# A nanobody on the helical face of a Shewanella TPR protein

The surface covered by this nanobody is mostly helical, with hydrophobic and aromatic side chains set among polar ones and a short loop at one edge. It belongs to a TPR repeat-containing protein from Shewanella sp. HN-41, possibly a single domain of it.

Target sequence: MFIKSEQFFDAKLALKELCHLSPRYLTKLAHLEFLTGDSLAAVNTYNEYLSQFGEDIHAWIALANVFIRLGAIESAQIALNYVLSVEPDNKQATTLLSSLS

Starting nanobody: QVQLQESGGGLVQAGGSLRLSCAASGNISSLLHSGWYRQAPGKERELVAGILRGGGTRYADSVKGRFTISRDNAKNTVYLQMNSLKPEDTAVYYCAVIILRRGETAELAMYWGQGTQVTVSS

Structure prediction before any mutation:
């Protein structure tokens, strides 16, 4: 299990280059940043993605999970409440939001 | 700090139209979402229409085809054109924005207007 192995760092560099060509890779980069413990970078990368693909509910939920790890509970709640305002029957957002109160 | 000022509410006959405005002041460069929400008496607040930073729009099913959200970036103003109004549209309408703030940490912030009453008489 090599979360911060040279192979992870090589994957991050490759994904960063791919993001210059296509912003669709931003969620993959953000997820890898999250998995490797770089949660602040993951927030910034999800934000860049959402500025272009803000309709992607999955990414809003993923961002909420990053905020939860950071202890930024109000930010997680804002993201999850946005998900529920668009998709009121979203069970993942409902479950996560209830676990924060 | 962001402040939001709604205007354009009022009393209108069923079938009529209103145009709501939400003028934003402050630092909105990191804004992810602007939206109109409404709350009728005894009901929960619901998203009526939203516009994302990238321009994508979203509408509640009950208003699709009748309401149109738009944005004038030069004036930092979001509009809700409400046509074919029904008594069921009676509510307080709120403008809200979601902003990513960066500083020592990154966080989301949500700002709300004070609300404007829309009353649709039958």
């Amino acid at each position: 299990m090599f979360i911060k192995s040279e192979q992870f760092f090589d994957a991050k560099l490759a994904l960063k280059e791919l993001c210059h060509l296509s912003p669709r890779y931003l969620t993959k980069l953000a997820h890898l940043e999250f998995l490797t413990g770089d949660s602040l970078a993951a927030v910034n990368t999800y934000n860049e993605y959402l500025s272009q693909f803000g309709e992607d509910i999955h990414a809003w939920i993923a961002l909420a999970n990053v905020f939860i790890r950071l202890g930024a509970i109000e930010s997680a709640q804002i993201a999850l409440n946005y998900v529920l305002s668009v998709e009121p029957d979203n069970k993942q957002a409902t479950t996560l939001l209830s676990s924060l109160s | 700090q962001v402040q939001l000022q709604e205007s354009g509410g009022g009393l209108v006959q069923a079938g009529g139209s209103l145009r709501l405005s939400c003028a934003a002041s402050g630092n909105i460069s990191s804004l992810l979402h602007s939206g109109w929400y409404r709350q009728a008496p005894g009901k929960e607040r619901e998203l009526v229409a939203g516009i994302l930073r990238g321009g994508g729009t979203r509408y509640a099913d009950s208003v699709k085809g009748r309401f149109t959200i738009s944005r004038d970036n030069a004036k930092n103003t979001v509009y809700l054109q409400m046509n074919s109004l029904k008594p069921e549209d009676t509510a307080v309408y709120y403008c809200a924005v979601i902003i990513l703030r960066r500083g020592e940490t990154a966080e989301l912030a949500m700002y709300w207007g004070q609300g404007t009453q829309v009353t649709v008489s039958s």

All structures and outcomes here were predicted by computer, and none was measured in an assay. Numbering is sequential along each chain rather than by an antibody scheme. Mutations are always in the binder, and each candidate was built on, and compared with, the best design so far.

## Arg53Leu

Arg53, in CDR2, rested against target Ser51. Binding-wise, the leucine variant was predicted to be severely impaired. It could not be placed reliably on the target, so contacts offer no explanation, though a purely hydrophobic group may suit this polar spot poorly.

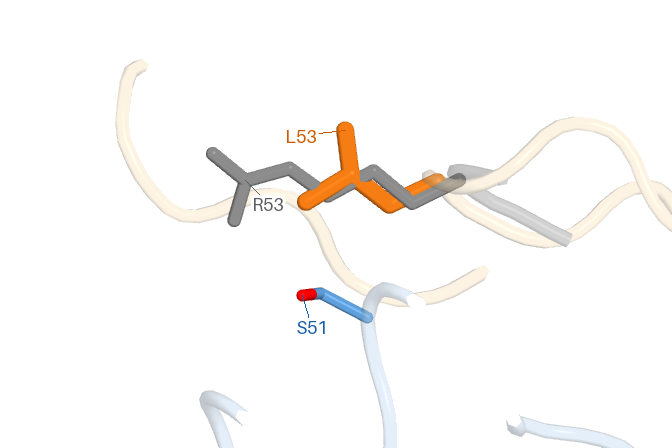
Arg53Leu beside target Ser51, with the old side chain gray, the new one orange and target residues blue. Only one of the repeated predictions is pictured each time, with dashes for its possible hydrogen bonds; a bond that most other predictions lack is treated as absent in the text.

## Leu108Gly

Leu108, in CDR3, nestled among target Phe67, Ser75, Ile78 and Ala79, its backbone hydrogen-bonded to Ser75. The glycine variant was expected to bind far less strongly. No convincing complex emerged; presumably, removing the side chain emptied a hydrophobic pocket and loosened the loop.

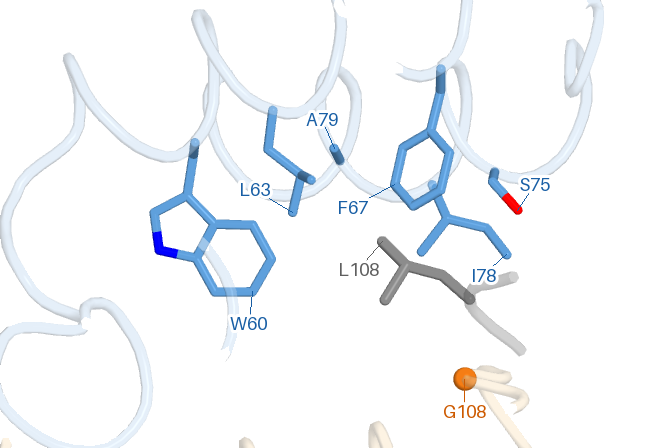
Leu108Gly, laid onto the earlier pose, with target Phe67, Ser75, Ile78 and Ala79.

## Arg53Thr

Here threonine replaced the arginine lying against target Ser51. In the model, this variant engaged the target about as strongly as the starting design, which was retained. Threonine kept the Ser51 contact, suggesting that arginine's length and charge were dispensable.

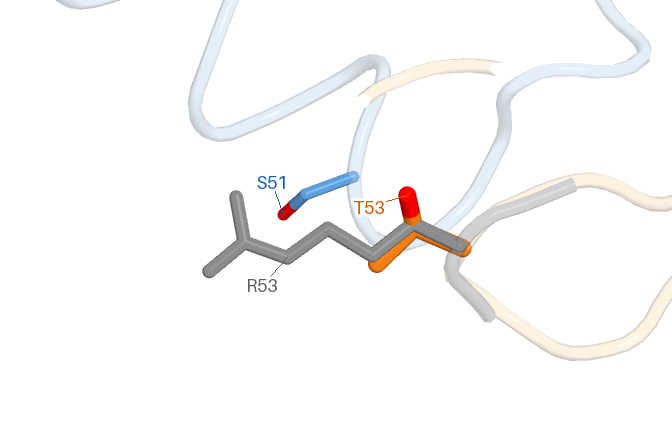
Arg53Thr beside target Ser51.

## Leu108Arg

Arginine took the place of the leucine held by target Phe67, Ser75, Ile78 and Ala79. Predicted affinity worsened sharply. The binding mode was uncertain, but burying a long, charged side chain in that greasy hollow would probably be costly.

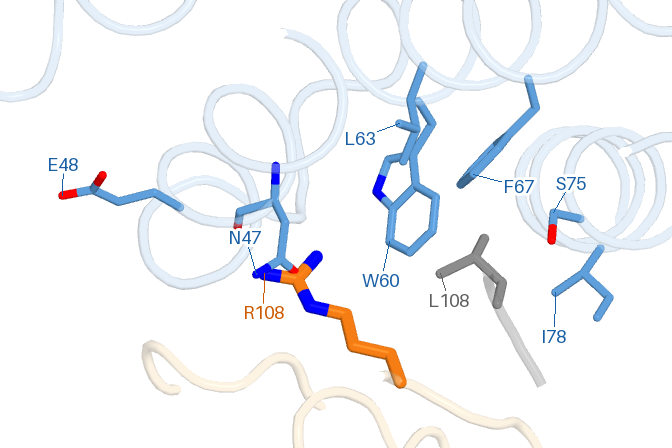
Leu108Arg, laid onto the earlier pose, among target Trp60, Leu63, Phe67 and Ile78.

## Met110Gln

Met110, in CDR3, leaned on target Ile78. Glutamine was predicted to make a much better binder, and this became the best design so far. Gln110 met the same isoleucine, so the contacts do not explain the gain. An amide may be more comfortable at a partly exposed position.

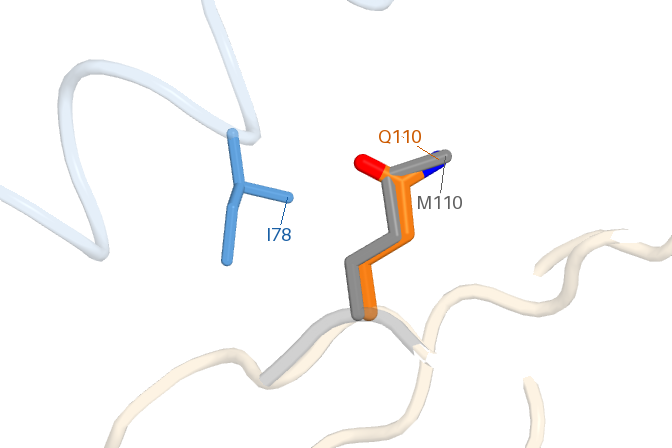
Met110Gln against target Ile78.

## Leu52Phe + Gly54Ser + Glu107Arg

In CDR2, Leu52 covered the target's loop residues Gly54 and Glu55, while the binder's own Gly54 now only grazed target Ser51. Glu107, in CDR3, brushed target Phe67 and Ser75. The variant was expected to bind better, and all three mutations were carried forward.

Phe52 kept the loop contacts and also reached target Tyr82. Ser54 made a backbone-to-backbone hydrogen bond with target Ser51 and touched Gln52, while Arg107 met target Ala72. The added aromatic packing is a plausible contributor, but no mutation was tested alone.

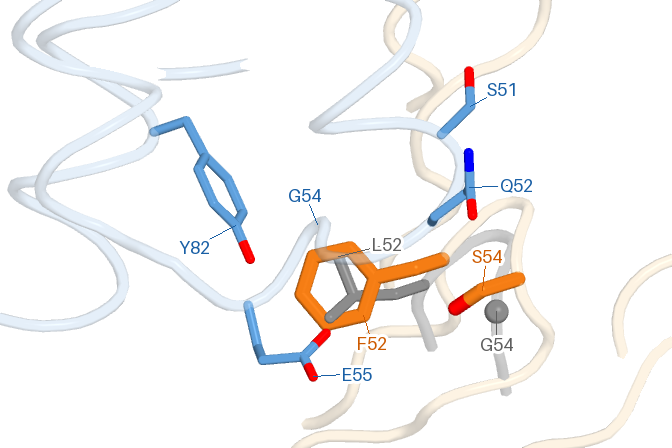
Leu52Phe + Gly54Ser with target Ser51, Gln52, Gly54, Glu55 and Tyr82.

## Ser34Thr + Arg102Ser + Ala106Pro

Ser34, in CDR1, had no persistent partner; in CDR3, Arg102 skimmed target Asn44 and Ala106 touched Val43. Predicted binding was essentially unchanged, and the mutations were left behind. Neither Thr34 nor Ser102 held a contact. Pro106 added target Leu40, while framework Leu47 lost target Ser85, so small peripheral changes may have cancelled.

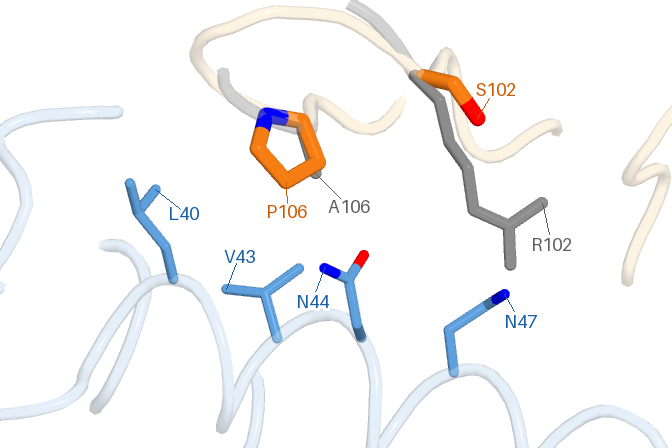
Ala106Pro + Arg102Ser near target Leu40, Val43, Asn44 and Asn47.

## Leu108Ile

The leucine enclosed by target Phe67, Ser75, Ile78 and Ala79 was exchanged for its isomer. This variant was predicted to bind less strongly. Ile108 retained all those partners and the backbone hydrogen bond, so the cause is not evident from the contacts. Branching closer to the backbone may have fitted the pocket less well.

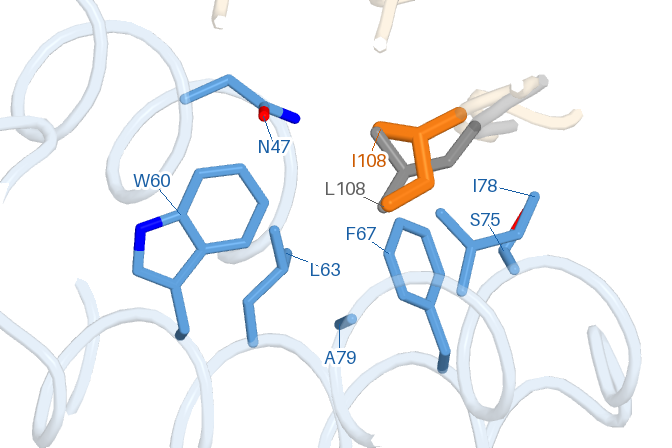
Leu108Ile among target Phe67, Ser75, Ile78 and Ala79.

## Arg53Gln + Ile98Val + Leu100Ser

Arg53 touched target Ser51; in CDR3, Ile98 sat against target Trp60, Ile78 and Tyr82, and Leu100 against Asn47. As modelled, the variant engaged the target about as strongly as the best design so far, which stayed in place. Gln53 kept Ser51, the shorter Val98 lost Tyr82, and Ser100 hydrogen-bonded to Asn47. The new bond may have offset the lost packing.

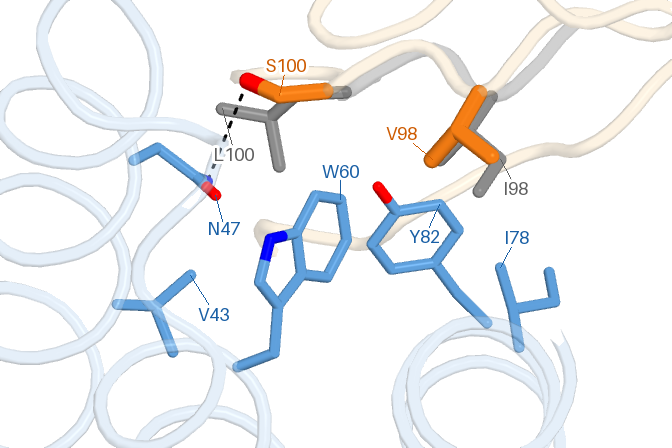
Ile98Val + Leu100Ser with target Asn47, Trp60, Ile78 and Tyr82.

## His33Lys + Phe52Glu + Leu100Asp

His33, in CDR1, and Phe52 shared target Tyr82, with Phe52 also covering target Gly54 and Glu55; Leu100 lay on target Asn47. Computed affinity fell steeply, and no dependable pose was found. Glu52 would have removed a ring and put an acid near target Glu55, but any of the three mutations could have contributed.

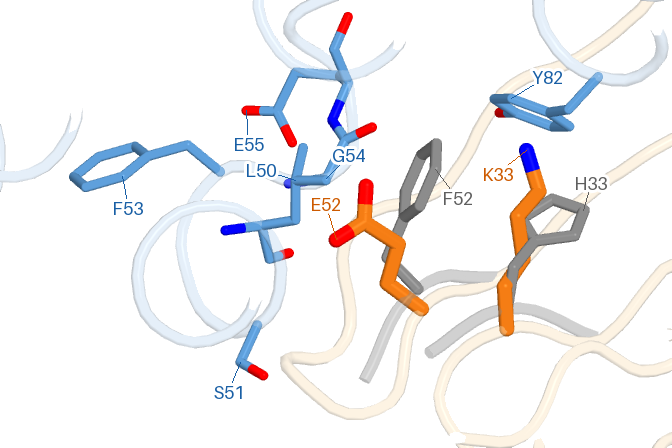
Phe52Glu + His33Lys, laid onto the earlier pose, near target Gly54, Glu55 and Tyr82.

## Leu32Ser + Thr105Ile + Gln110Glu

Leu32, in CDR1, contacted target Trp60, Thr105 in CDR3 grazed target Leu40, and Gln110 rested on Ile78. Together the mutations were predicted to leave a poorer binder. Ser32 traded Trp60 for a hydrogen bond to target Asn47, Ile105 found no steady partner, and Glu110 stayed on Ile78. Binder Ser54 also gained a hydrogen bond to the target's Ser51 backbone. Uncovering the tryptophan or putting charge beside the isoleucine may have outweighed these bonds.

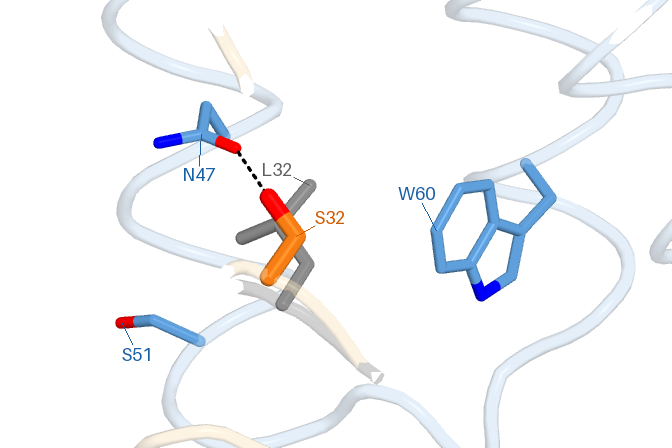
Leu32Ser with target Asn47, Ser51 and Trp60.

## Leu100Phe

Leu100 rested on target Asn47. The phenylalanine variant was expected to bind better and became the best design so far. Its ring spread over target Val43, Asn44 and Asn47, and binder Leu32 picked up target Leu50. A broad, flat side chain probably covered this stretch of helix more fully.

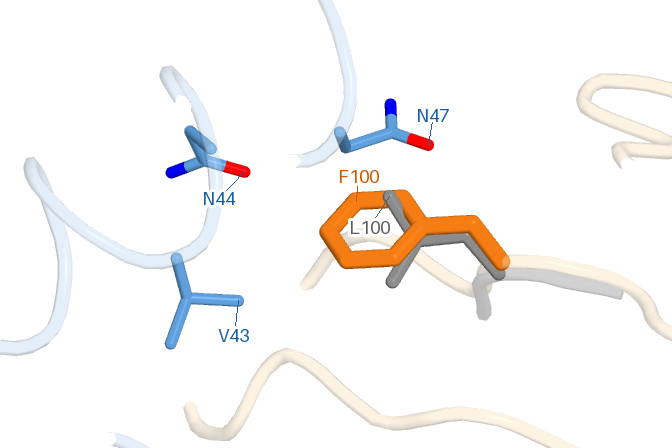
Leu100Phe over target Val43, Asn44 and Asn47.

## Ile98Leu

Ile98 lay against target Trp60, Ile78 and Tyr82. With leucine there, predicted binding was impaired. Leu98 kept the same partners, but binder Leu32 lost target Leu50, hinting that the altered branching disturbed neighbouring packing.

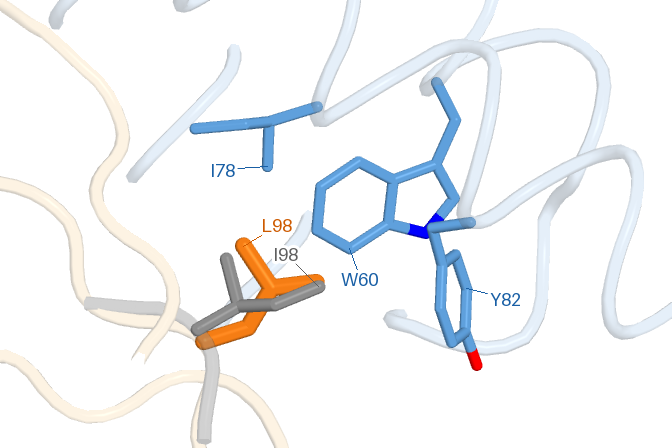
Ile98Leu against target Trp60, Ile78 and Tyr82.

## Leu32His + His33Val + Ala109Leu

Leu32 touched target Leu50, Ser51 and Trp60, His33 met Tyr82, and Ala109 in CDR3 just reached Ile78. The variant was expected to bind about as strongly, and was not adopted.

His32 kept leucine's partners and added a hydrogen bond to target Asn47, Val33 contacted both Trp60 and Tyr82, and Leu109 remained marginal. Framework Leu47 gained target Val86, but Ser54 lost target Gln52 and Phe100 lost Asn44. The gains and losses apparently balanced.

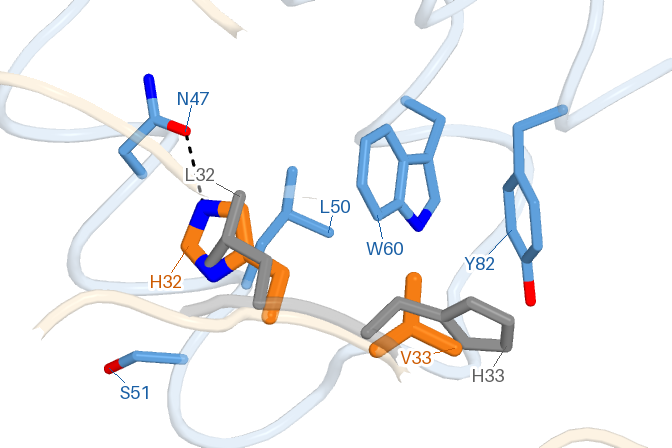
Leu32His + His33Val with target Asn47, Leu50, Ser51, Trp60 and Tyr82.

## Phe100Asp

Phe100 spanned target Val43, Asn44 and Asn47. In the prediction, the aspartate variant engaged the target less strongly than the best design so far. Asp100 hydrogen-bonded to Asn47 but gave up the other two, and binder Leu32 lost target Leu50. Even a new salt bridge from binder Arg102 to target Glu48 seemingly could not replace the ring's coverage.

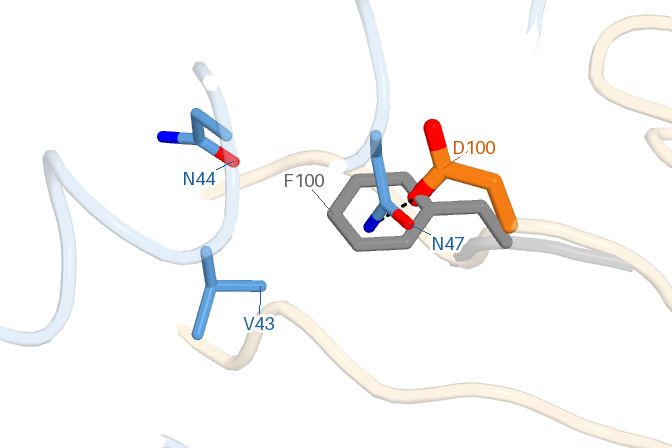
Phe100Asp beside target Val43, Asn44 and Asn47.

## Arg53Tyr + Phe100Arg + Leu108Phe

Arg53 touched target Ser51, Phe100 covered Val43, Asn44 and Asn47, and Leu108 filled the pocket by Phe67. Predicted affinity dropped heavily.

Tyr53 scarcely reached Ser51, and Arg100 kept only Asn47. Phe108 held leucine's contacts and added target Trp60 and Leu63. Binder Thr105 settled on target Leu40, but Leu32 lost Leu50, Ser51 and Trp60. The larger ring in the pocket may have displaced CDR1, though its effect cannot be separated from the others.

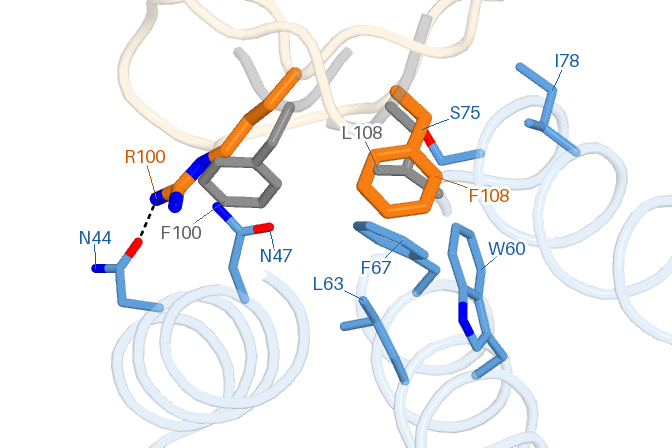
Leu108Phe + Phe100Arg with target Asn47, Trp60, Leu63, Phe67 and Ile78.

## What this target wants from a binder

The best design overall carried Leu52Phe + Gly54Ser + Leu100Phe + Glu107Arg + Met110Gln. It had a confidently modelled interface and was predicted to bind far better than the starting nanobody.

Final nanobody: QVQLQESGGGLVQAGGSLRLSCAASGNISSLLHSGWYRQAPGKERELVAGIFRSGGTRYADSVKGRFTISRDNAKNTVYLQMNSLKPEDTAVYYCAVIIFRRGETARLAQYWGQGTQVTVSS

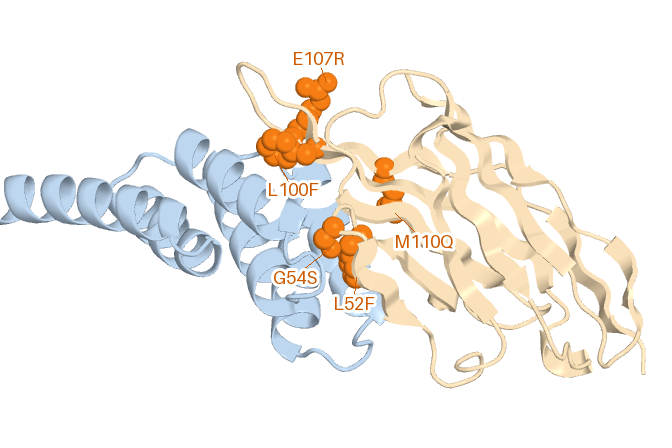
The final complex, with the target pale blue, the binder pale orange and side chains differing from the start as orange spheres.

The predictions favored a well-fitted hydrophobic core in CDR3: leucine at 108 in the pocket of target Phe67, Ser75, Ile78 and Ala79, isoleucine rather than leucine at 98 against Trp60, Ile78 and Tyr82, and phenylalanine at 100 across Val43, Asn44 and Asn47. At 110, beside target Ile78, they strongly preferred glutamine to methionine.

Around that core, they favored keeping target Trp60 covered from binder position 32 and a polar side chain at 53, such as threonine, glutamine or arginine. Phe52, bridging the target loop and Tyr82, was favored as a group with Ser54 and Arg107.

The predictions argued against shrinking, charging or reshaping Leu108, against leucine at 53, and against aspartate in place of Phe100. On this surface, an extra hydrogen bond or salt bridge never yielded a predicted gain when it came at the expense of packing.